Researcher: The target is a rhodanese domain-containing protein from Bacteroidota, or possibly one domain of it: MNHNPSHHSNSPDITAAELHERLKAGEKLSIIDVREPIEFHTHNVGGENIPLGKLTQEPDELPFDEGEEIILICQAGLRSRTAQQILQQNGYTHTRNLKGGLLALRRLGG

The starting binder is a nanobody: QVQLVESGGGLVQAGGSLRLSCAASGSIANVYGIGWYRQAPGKQRELVAAIFRSGWINYADSVKGRFTLSRDNAKNTVYLQMNSLKPEDTAVYYCNVEDLGDYWGQGTQVTVSS

Predicted complex (target, then binder):
């Protein structure tokens, strides 16, 4: 008997394709980019720049509601996966990591 | 330009141990993060463990307490000590540095027999 189609419904990830379409549509998104400031200022897709090191030290100073969808972004998904774990431990229950990071998003639309 | 070579895989019985090495061709002192990933056939590559510039180390829940990531600065090498291995740990293991792009080596095969 099939369980729920659970990976899609319960995935802690957002695909680059989904994020690309939502950004293209002008959707207002809660995004945390956990890269270093120099990386963010060079190229970004918006949101708040909160470097991973700051999240490890001050995880409760976020400008987002604990229940809202928070999209976590870094270059390839490594730092943002760690950020996701930190936020989940601090009560942010709807975090989603950009699978493949900005590199994956860039391939979709440049 | 840093290149990474994985080694240390092999065939081991469940409950056994292996130590994987990720040897870099150059300095990795300024990278933002170094991660070990694994990929079983037909599955997506998944993060296993990572060490960041800050010194913070993160482990996937499935390996926490069994795997230990360490670094040897003199050798520009990162190690993954894998203890209490299970058949579900069977995969090709890769290391990568986030900030140097999409380079993926050939990896090292770990096969855990029941």
């Amino acid at each position: 008997m099939n369980h729920n189609p659970s990976h899609h419904s319960n995935s802690p990830d957002i695909t680059a394709a989904e994020l690309h379409e939502r950004l293209k549509a002008g959707e207002k998104l809660s995004i945390i980019d956990v890269r270093e400031p120099i990386e963010f200022h060079t190229h970004n897709v918006g949101g708040e720049n909160i470097p991973l090191g700051k999240l490890t030290q001050e995880p409760d100073e976020l400008p987002f509601d604990e229940g809202e969808e928070i999209i976590l972004i870094c270059q390839a998904g490594l730092r943002s996966r760690t950020a996701q774990q930190i936020l989940q431990q601090n009560g942010y229950t709807h975090t989603r990591n950009l699978k493949g990071g900005l590199l994956a998003l860039r391939r979709l639309g440049g | 330009q840093v290149q990474l070579v994985e080694s240390g895989g092999g065939l081991v019985q469940a409950g056994g141990s292996l130590r994987l090495s990720c040897a870099a061709s150059g300095s990795i002192a300024n990278v933002y993060g170094i991660g070990w990933y694994r990929q079983a056939p037909g599955k997506q590559r998944e993060l296993v463990a990572a060490i960041f510039r800050s010194g913070w180390i993160n482990y996937a829940d499935s390996v926490k307490g069994r795997f230990t990531l360490s670094r040897d600065n003199a050798k520009n090498t990162v190690y993954l000590q894998m203890n209490s291995l299970k058949p579900e740990d069977t995969a090709v293991y890769y290391c990568n540095v986030e900030d140097l792009g999409d380079y993926w080596g050939q990896g090292t095969q770990v096969t855990v027999s029941s």

Numbering runs sequentially along each chain, with no antibody scheme. Where does the nanobody sit?

Modeller: It covers a helical stretch of the target bearing Leu78, Arg79, Arg81, Thr82 and Gln85, along with the adjoining loop at Gln75 and Ala76. Its CDR1 reaches the target's Glu36 and Glu39, CDR2 and part of the framework lie against the helix, and CDR3 meets the loop. All structures and effects on binding here are computed, not measured, and reflect how a prediction judges each interface. Each variant is compared with the baseline, the best design up to that point.

Researcher: What does E98D in CDR3 do?

Modeller: Predicted binding is essentially unchanged, so Glu98 stays. The glutamate forms a salt bridge with the target's Arg79 and hydrogen-bonds to the backbone of Gln75, Ala76 and Arg79. The shorter aspartate keeps these bonds and adds others to the backbone of Gly77 and Leu78, while the binder's Asn58 loses its bond to Thr82. Either acid seems to suit this spot.

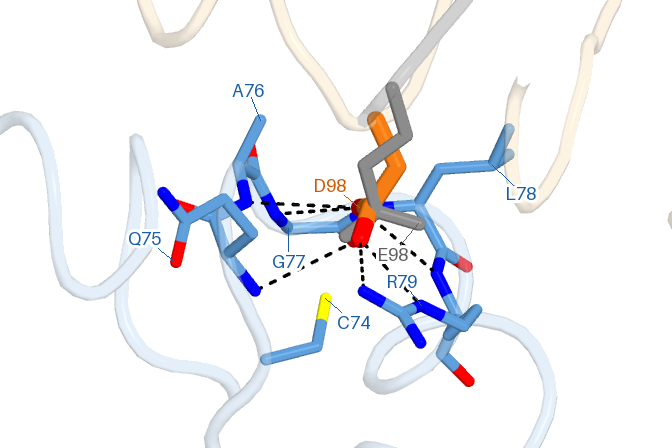
E98D is shown beside target residues Cys74 to Arg79, with the old side chain gray, the new one orange and the target blue. These views use one predicted model apiece and draw its polar contacts as dashes; some don't hold up in repeat predictions, and the text doesn't count them.

Researcher: What about G33R in CDR1?

Modeller: It scores far below the baseline. Gly33 only grazes the target's Leu78, and with arginine there the complex has no reliable predicted arrangement. A long, positive side chain may find no room so close to Leu78 and Arg79.

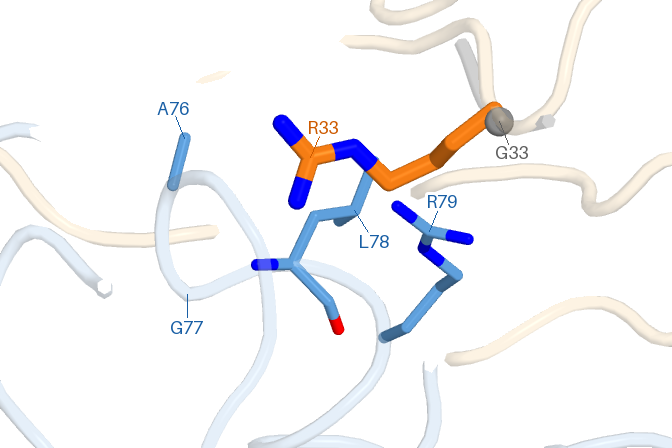
G33R is laid onto the earlier design's pose, near target residues Ala76 to Arg79.

Researcher: And D102W, in CDR3?

Modeller: Predicted binding is reduced. Asp102 forms a salt bridge with the target's Arg107, which tryptophan cannot make. The variant's placement is uncertain, so the cost could come from the lost charge or the added bulk.

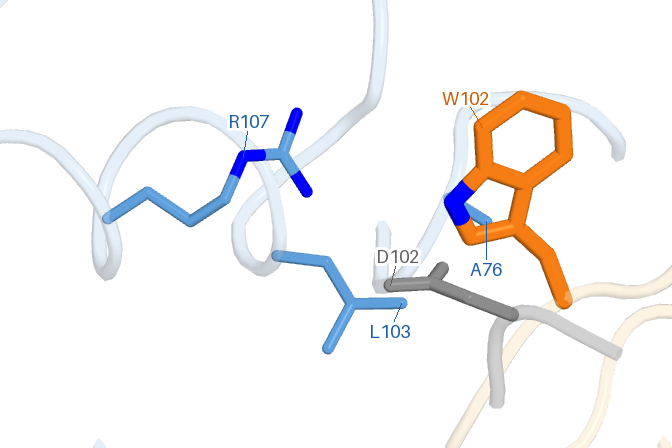
D102W appears with the target's Ala76, Leu103 and Arg107.

Researcher: How does G33P fare?

Modeller: Far below the baseline, with no dependable placement on the target. Proline is compact, but it restricts the backbone and removes its amide hydrogen. The glycine beside the target's Leu78 may matter for the shape it allows CDR1 as well as for its size.

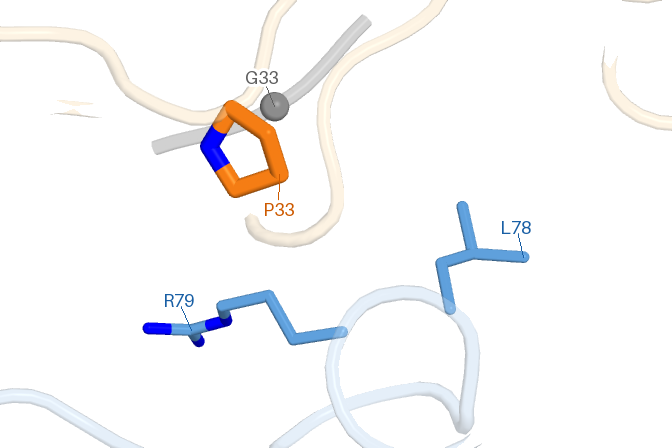
G33P is drawn next to the target's Leu78 and Arg79.

Researcher: What happens with Y32F, also in CDR1?

Modeller: It scores below the baseline. Tyr32 rests against the target's Glu36, Glu39 and Arg79, and phenylalanine leaves the binding geometry in doubt. Only the hydroxyl is removed, which suggests that these charged neighbours prefer a ring with some polarity, although no specific hydrogen bond accounts for it.

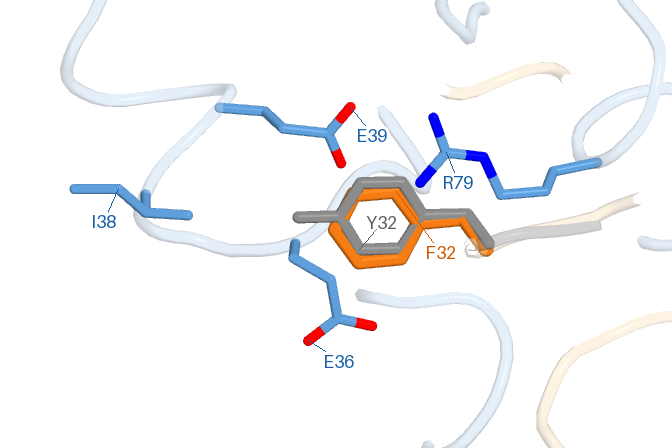
Y32F is shown with the target's Glu36, Ile38, Glu39 and Arg79.

Researcher: What is the result for G33M?

Modeller: Predicted binding is sharply reduced, and no trustworthy complex emerges. Methionine is flexible and hydrophobic, ordinarily a fair partner for a leucine such as the target's Leu78. Since arginine and proline also fare badly, the likely reading is that this position needs the small size or backbone freedom of glycine.

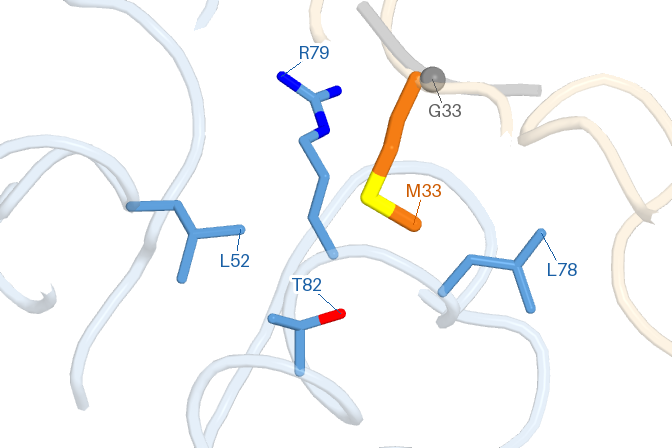
G33M is seen near the target's Leu52, Leu78, Arg79 and Thr82.

Researcher: How about F52I in CDR2?

Modeller: That falls far below the baseline. The binder's Phe52 lies against the target's Leu52, Leu78, Arg79 and Thr82, whereas the isoleucine variant cannot be placed with confidence. Hydrophobicity alone is apparently insufficient: a short, branched side chain probably cannot span the surface that the flat ring covers.

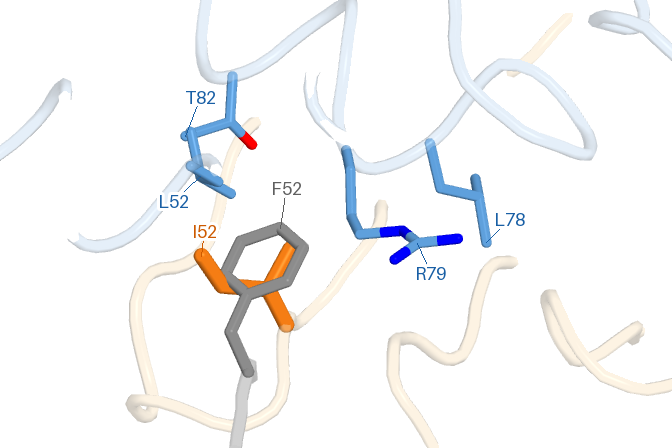
F52I is drawn among the target's Leu52, Leu78, Arg79 and Thr82.

Researcher: And W56L, in the same loop?

Modeller: Predicted binding is improved, and this becomes the baseline. Trp56 leans on the target's Thr82, while leucine settles against the target's Leu52 instead. The smaller side chain plausibly makes a better hydrophobic fit, extending the patch that the binder's Phe52 already covers.

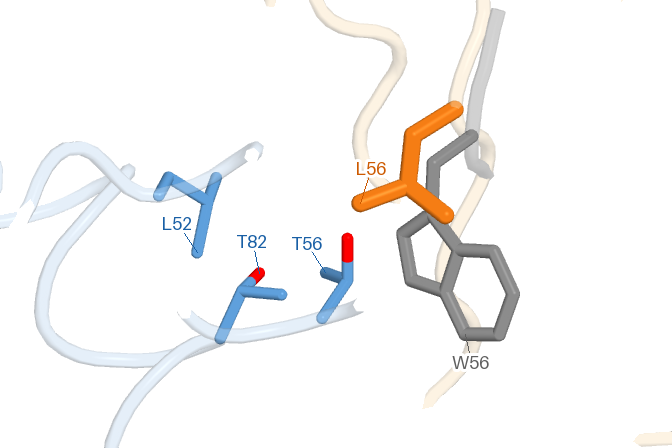
W56L appears beside the target's Leu52, Thr56 and Thr82.

Researcher: What does Y32K do?

Modeller: It scores far below the new baseline. Lysine might in principle pair with the target's Glu36 or Glu39, but the prediction finds no convincing pose. Losing the tyrosine ring and putting a positive charge near the target's Arg79 could both contribute.

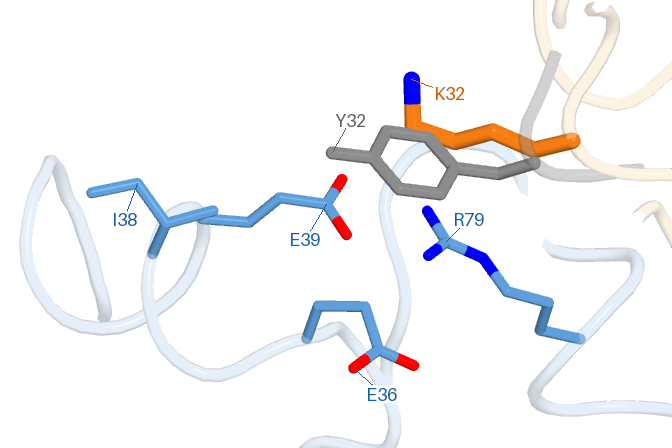
Y32K is shown near the target's Glu36, Ile38, Glu39 and Arg79.

Researcher: What about N58H in CDR2?

Modeller: It scores above the baseline and is carried forward. Like asparagine, histidine touches the target's Thr82 and hydrogen-bonds to Gln85, though it makes no hydrogen bond to Thr82. The binder's framework Leu47 gains contact with both, including a backbone hydrogen bond to Gln85. Meanwhile its Tyr32 leaves Glu36, its Ala50 leaves Leu78, and its Asp102 gives up the salt bridge to Arg107. The benefit may come from a shift that seats the framework better on the helix.

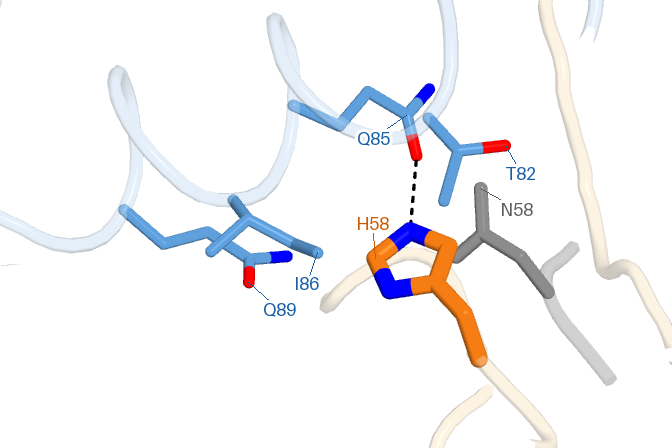
N58H is drawn with the target's Thr82, Gln85, Ile86 and Gln89.

Researcher: How do F52N and E98W fare together?

Modeller: Predicted binding is greatly reduced, with no credible pose. The binder loses both the ring covering the target's Leu52 and Leu78 and the acid that engages Arg79 and the nearby backbone. Either loss could be costly, and this pair cannot separate them.

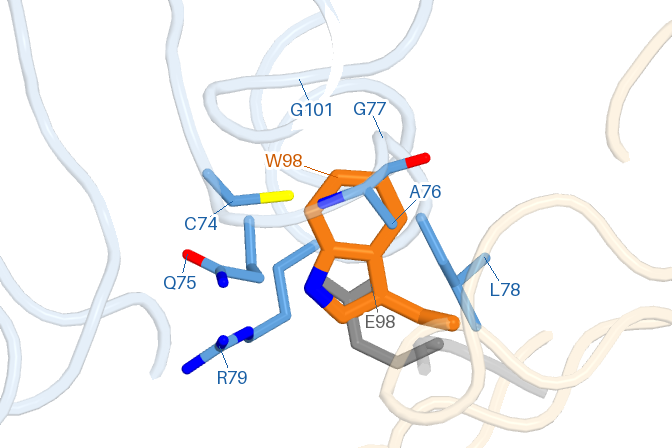
E98W is laid onto the earlier design's pose, near target residues Cys74 to Arg79 and Gly101.

Researcher: And I34V in CDR1 with L100D in CDR3?

Modeller: The pair scores far above the baseline and replaces it. Valine, like isoleucine, only brushes the target's Leu78. Leu100 has no consistent partner, whereas Asp100 makes a backbone hydrogen bond with the target's Gln75, and the binder's Asp102 now rests on Ala76. CDR3 may be better seated, or valine may subtly adjust the binder's own packing. Neither substitution can take the credit alone.

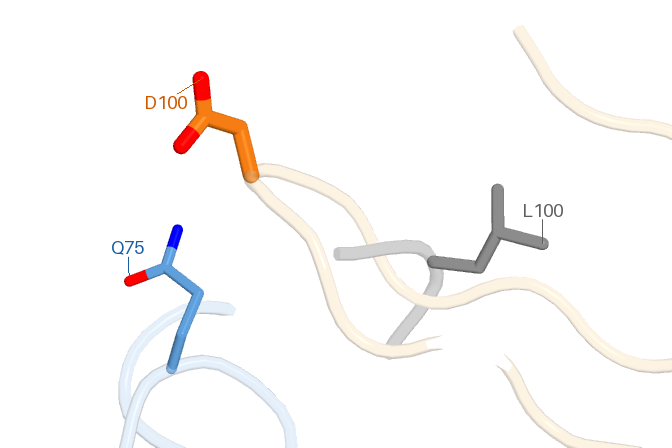
L100D is shown beside the target's Gln75, with the old binder laid onto the new pose.

Researcher: What happens with Y32V and H58N?

Modeller: Predicted binding is reduced. Valine still touches the target's Arg79 but lacks tyrosine's contact with Glu39, while Asn58 keeps histidine's contacts with Thr82 and Gln85. The binder's Leu47 gains contact with Leu78, but its Glu98 loses hydrogen bonds to the backbone of Gln75, Ala76 and Arg79. Both substitutions may contribute, since asparagine already scores below histidine in the earlier comparison.

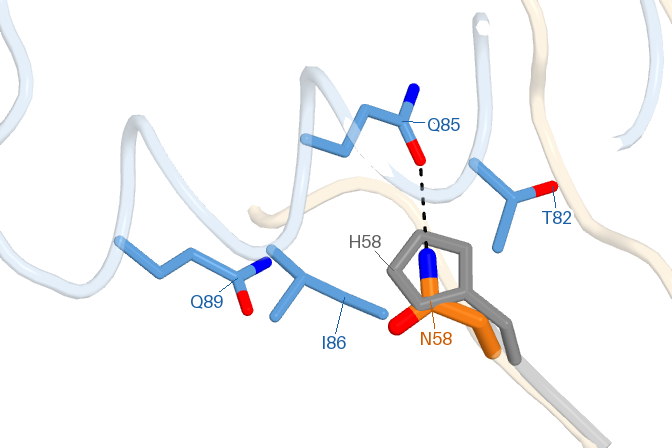
H58N appears with the target's Thr82, Gln85, Ile86 and Gln89.

Researcher: What about F52M with H58Y?

Modeller: This variant also scores below the baseline. Met52 retains the target's Leu52, Arg79 and Thr82 but misses Leu78. Tyr58 lies against Thr82 and Gln85 without histidine's hydrogen bond. In the binder's framework, Leu47 lets go of Gln85 and Asp61 of Gln89. The hold on the helix looks looser, though the cost cannot be assigned to either substitution.

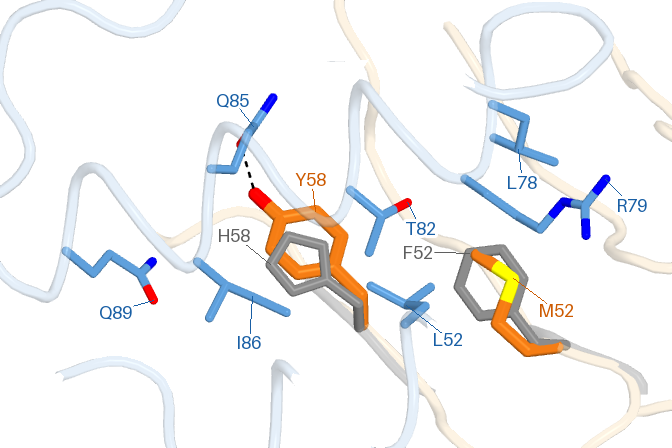
F52M and H58Y are drawn with target residues including Leu52, Leu78, Thr82 and Gln85.

Researcher: How does E98G with D100T come out?

Modeller: Below the baseline. Glycine only skims the target's Ala76 and Leu78, giving up the glutamate's salt bridge and hydrogen bonds. Thr100 touches the target's Gly100 instead of bonding to Gln75, and the binder's Asp102 leaves Ala76. The binder's Asp99 gains a backbone bond with Ala76, contact with Gly77 and a salt bridge to Arg81, but this rearrangement apparently does not repay the combined losses.

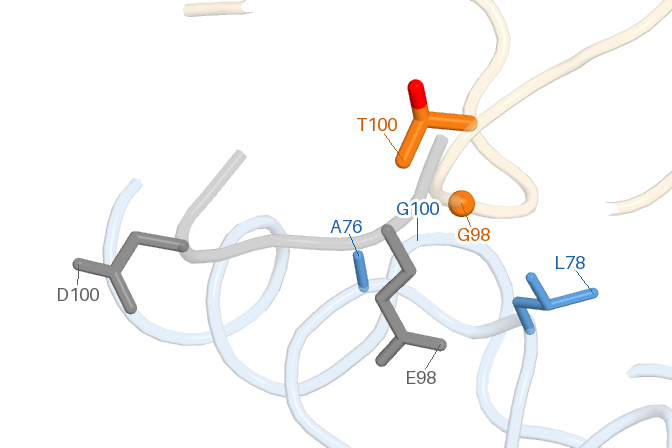
E98G and D100T are shown near the target's Ala76, Leu78 and Gly100, with the old binder laid onto the new pose.

Researcher: What does G35F in CDR1 do?

Modeller: Predicted binding drops steeply, and the nanobody's position becomes uncertain. Gly35 makes only glancing contact with the target's Leu78. A phenyl ring may fill space that the leucine needs, or crowd the binder's own side chains.

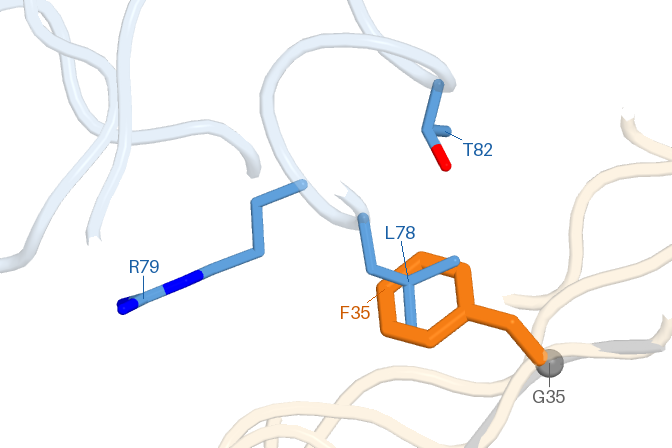
G35F is laid onto the earlier design's pose, near the target's Leu78, Arg79 and Thr82.

Researcher: And E98K?

Modeller: It scores far below the baseline, without a reliable pose. Glutamate accepts hydrogen bonds from the target's backbone and pairs with Arg79. Lysine cannot accept those bonds and would bring like charges together. Given that aspartate is tolerated, a negative charge seems more important here than exact length.

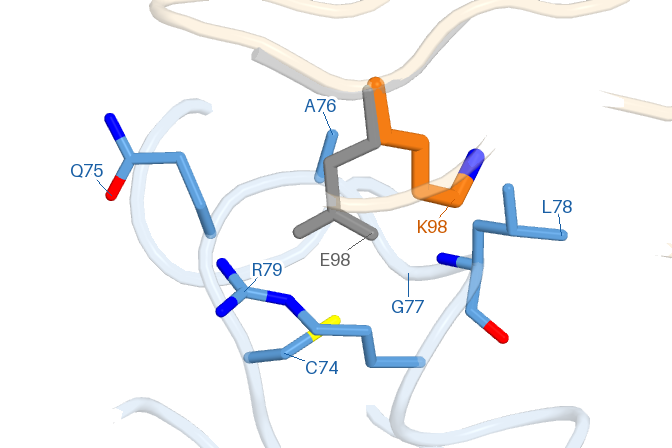
E98K is laid onto the earlier design's pose, beside target residues Cys74 to Arg79.

Researcher: How about Y32H?

Modeller: It scores about level with the baseline, so tyrosine stays. Histidine keeps the contact with the target's Arg79 and hydrogen-bonds to Glu39, where tyrosine simply packs. The binder's Glu98 trades bonds to the backbone of Gln75 and Ala76 for a bond to Gly77. Set beside phenylalanine and lysine, this supports a preference for a polar ring.

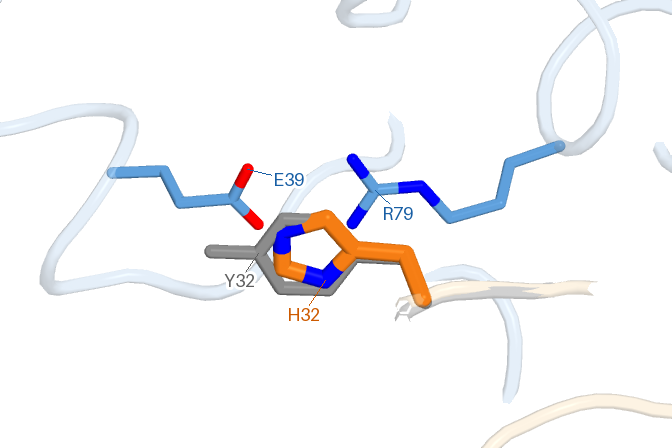
Y32H appears with the target's Glu39 and Arg79.

Researcher: What is the effect of D100R?

Modeller: Predicted binding is about the same, and Asp100 is kept. Arginine preserves the backbone hydrogen bond with the target's Gln75 despite the reversed charge. The earlier gain from I34V with L100D therefore seems not to depend on an acid at this position.

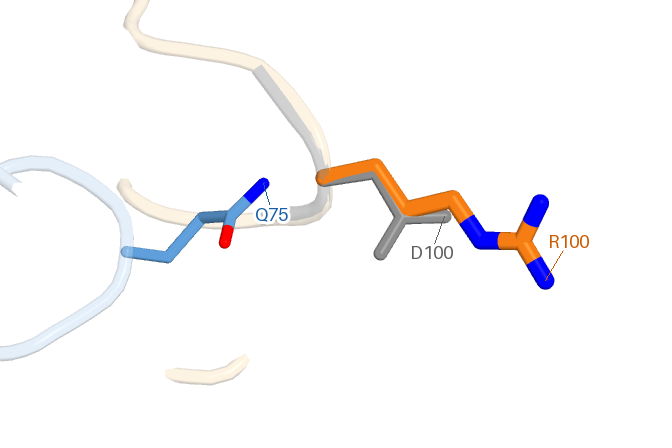
D100R is drawn beside the target's Gln75.

Researcher: Which design is best overall?

Modeller: The one carrying I34V, W56L, N58H and L100D: QVQLVESGGGLVQAGGSLRLSCAASGSIANVYGVGWYRQAPGKQRELVAAIFRSGLIHYADSVKGRFTLSRDNAKNTVYLQMNSLKPEDTAVYYCNVEDDGDYWGQGTQVTVSS

It scores far above the starting nanobody, and its interface is predicted with confidence.

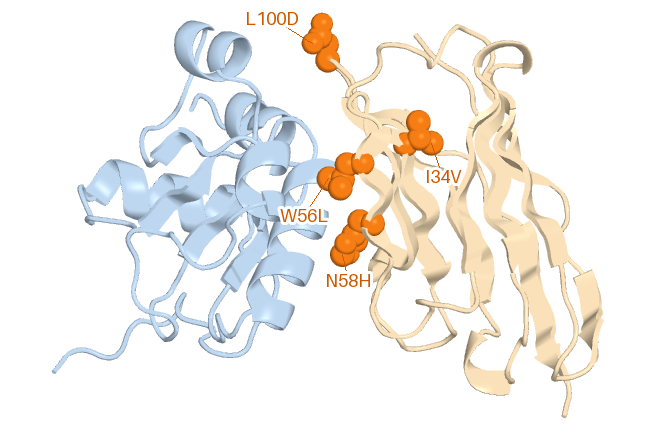
The whole final complex shows the target in pale blue and the binder in pale orange, with side chains that differ from the start as orange spheres.

Researcher: What does this target want from a binder?

Modeller: The predictions favor an acid at binder position 98, where it can hydrogen-bond to the target's backbone around Gln75 to Arg79 and pair with the Arg79 side chain. They favor phenylalanine at binder position 52, covering the target's Leu52, Leu78, Arg79 and Thr82, with leucine at 56 extending the patch over the target's Leu52 and Thr56. Histidine suits position 58, facing Thr82 and Gln85, and a polar ring, tyrosine or histidine, suits position 32, facing Glu39 and Arg79.

The binder's framework contributes too, with Tyr37 on Leu78, Leu47 along the helix and Asp61 bonded to Gln89. Val34 and Asp100 are favored as a pair, though position 100 accepts either charge.

The predictions argue against replacing the binder's Gly33, adding bulk at Gly35, putting lysine at 32 or 98, stripping the hydroxyl from Tyr32, swapping Phe52 for isoleucine, or placing tryptophan at 102.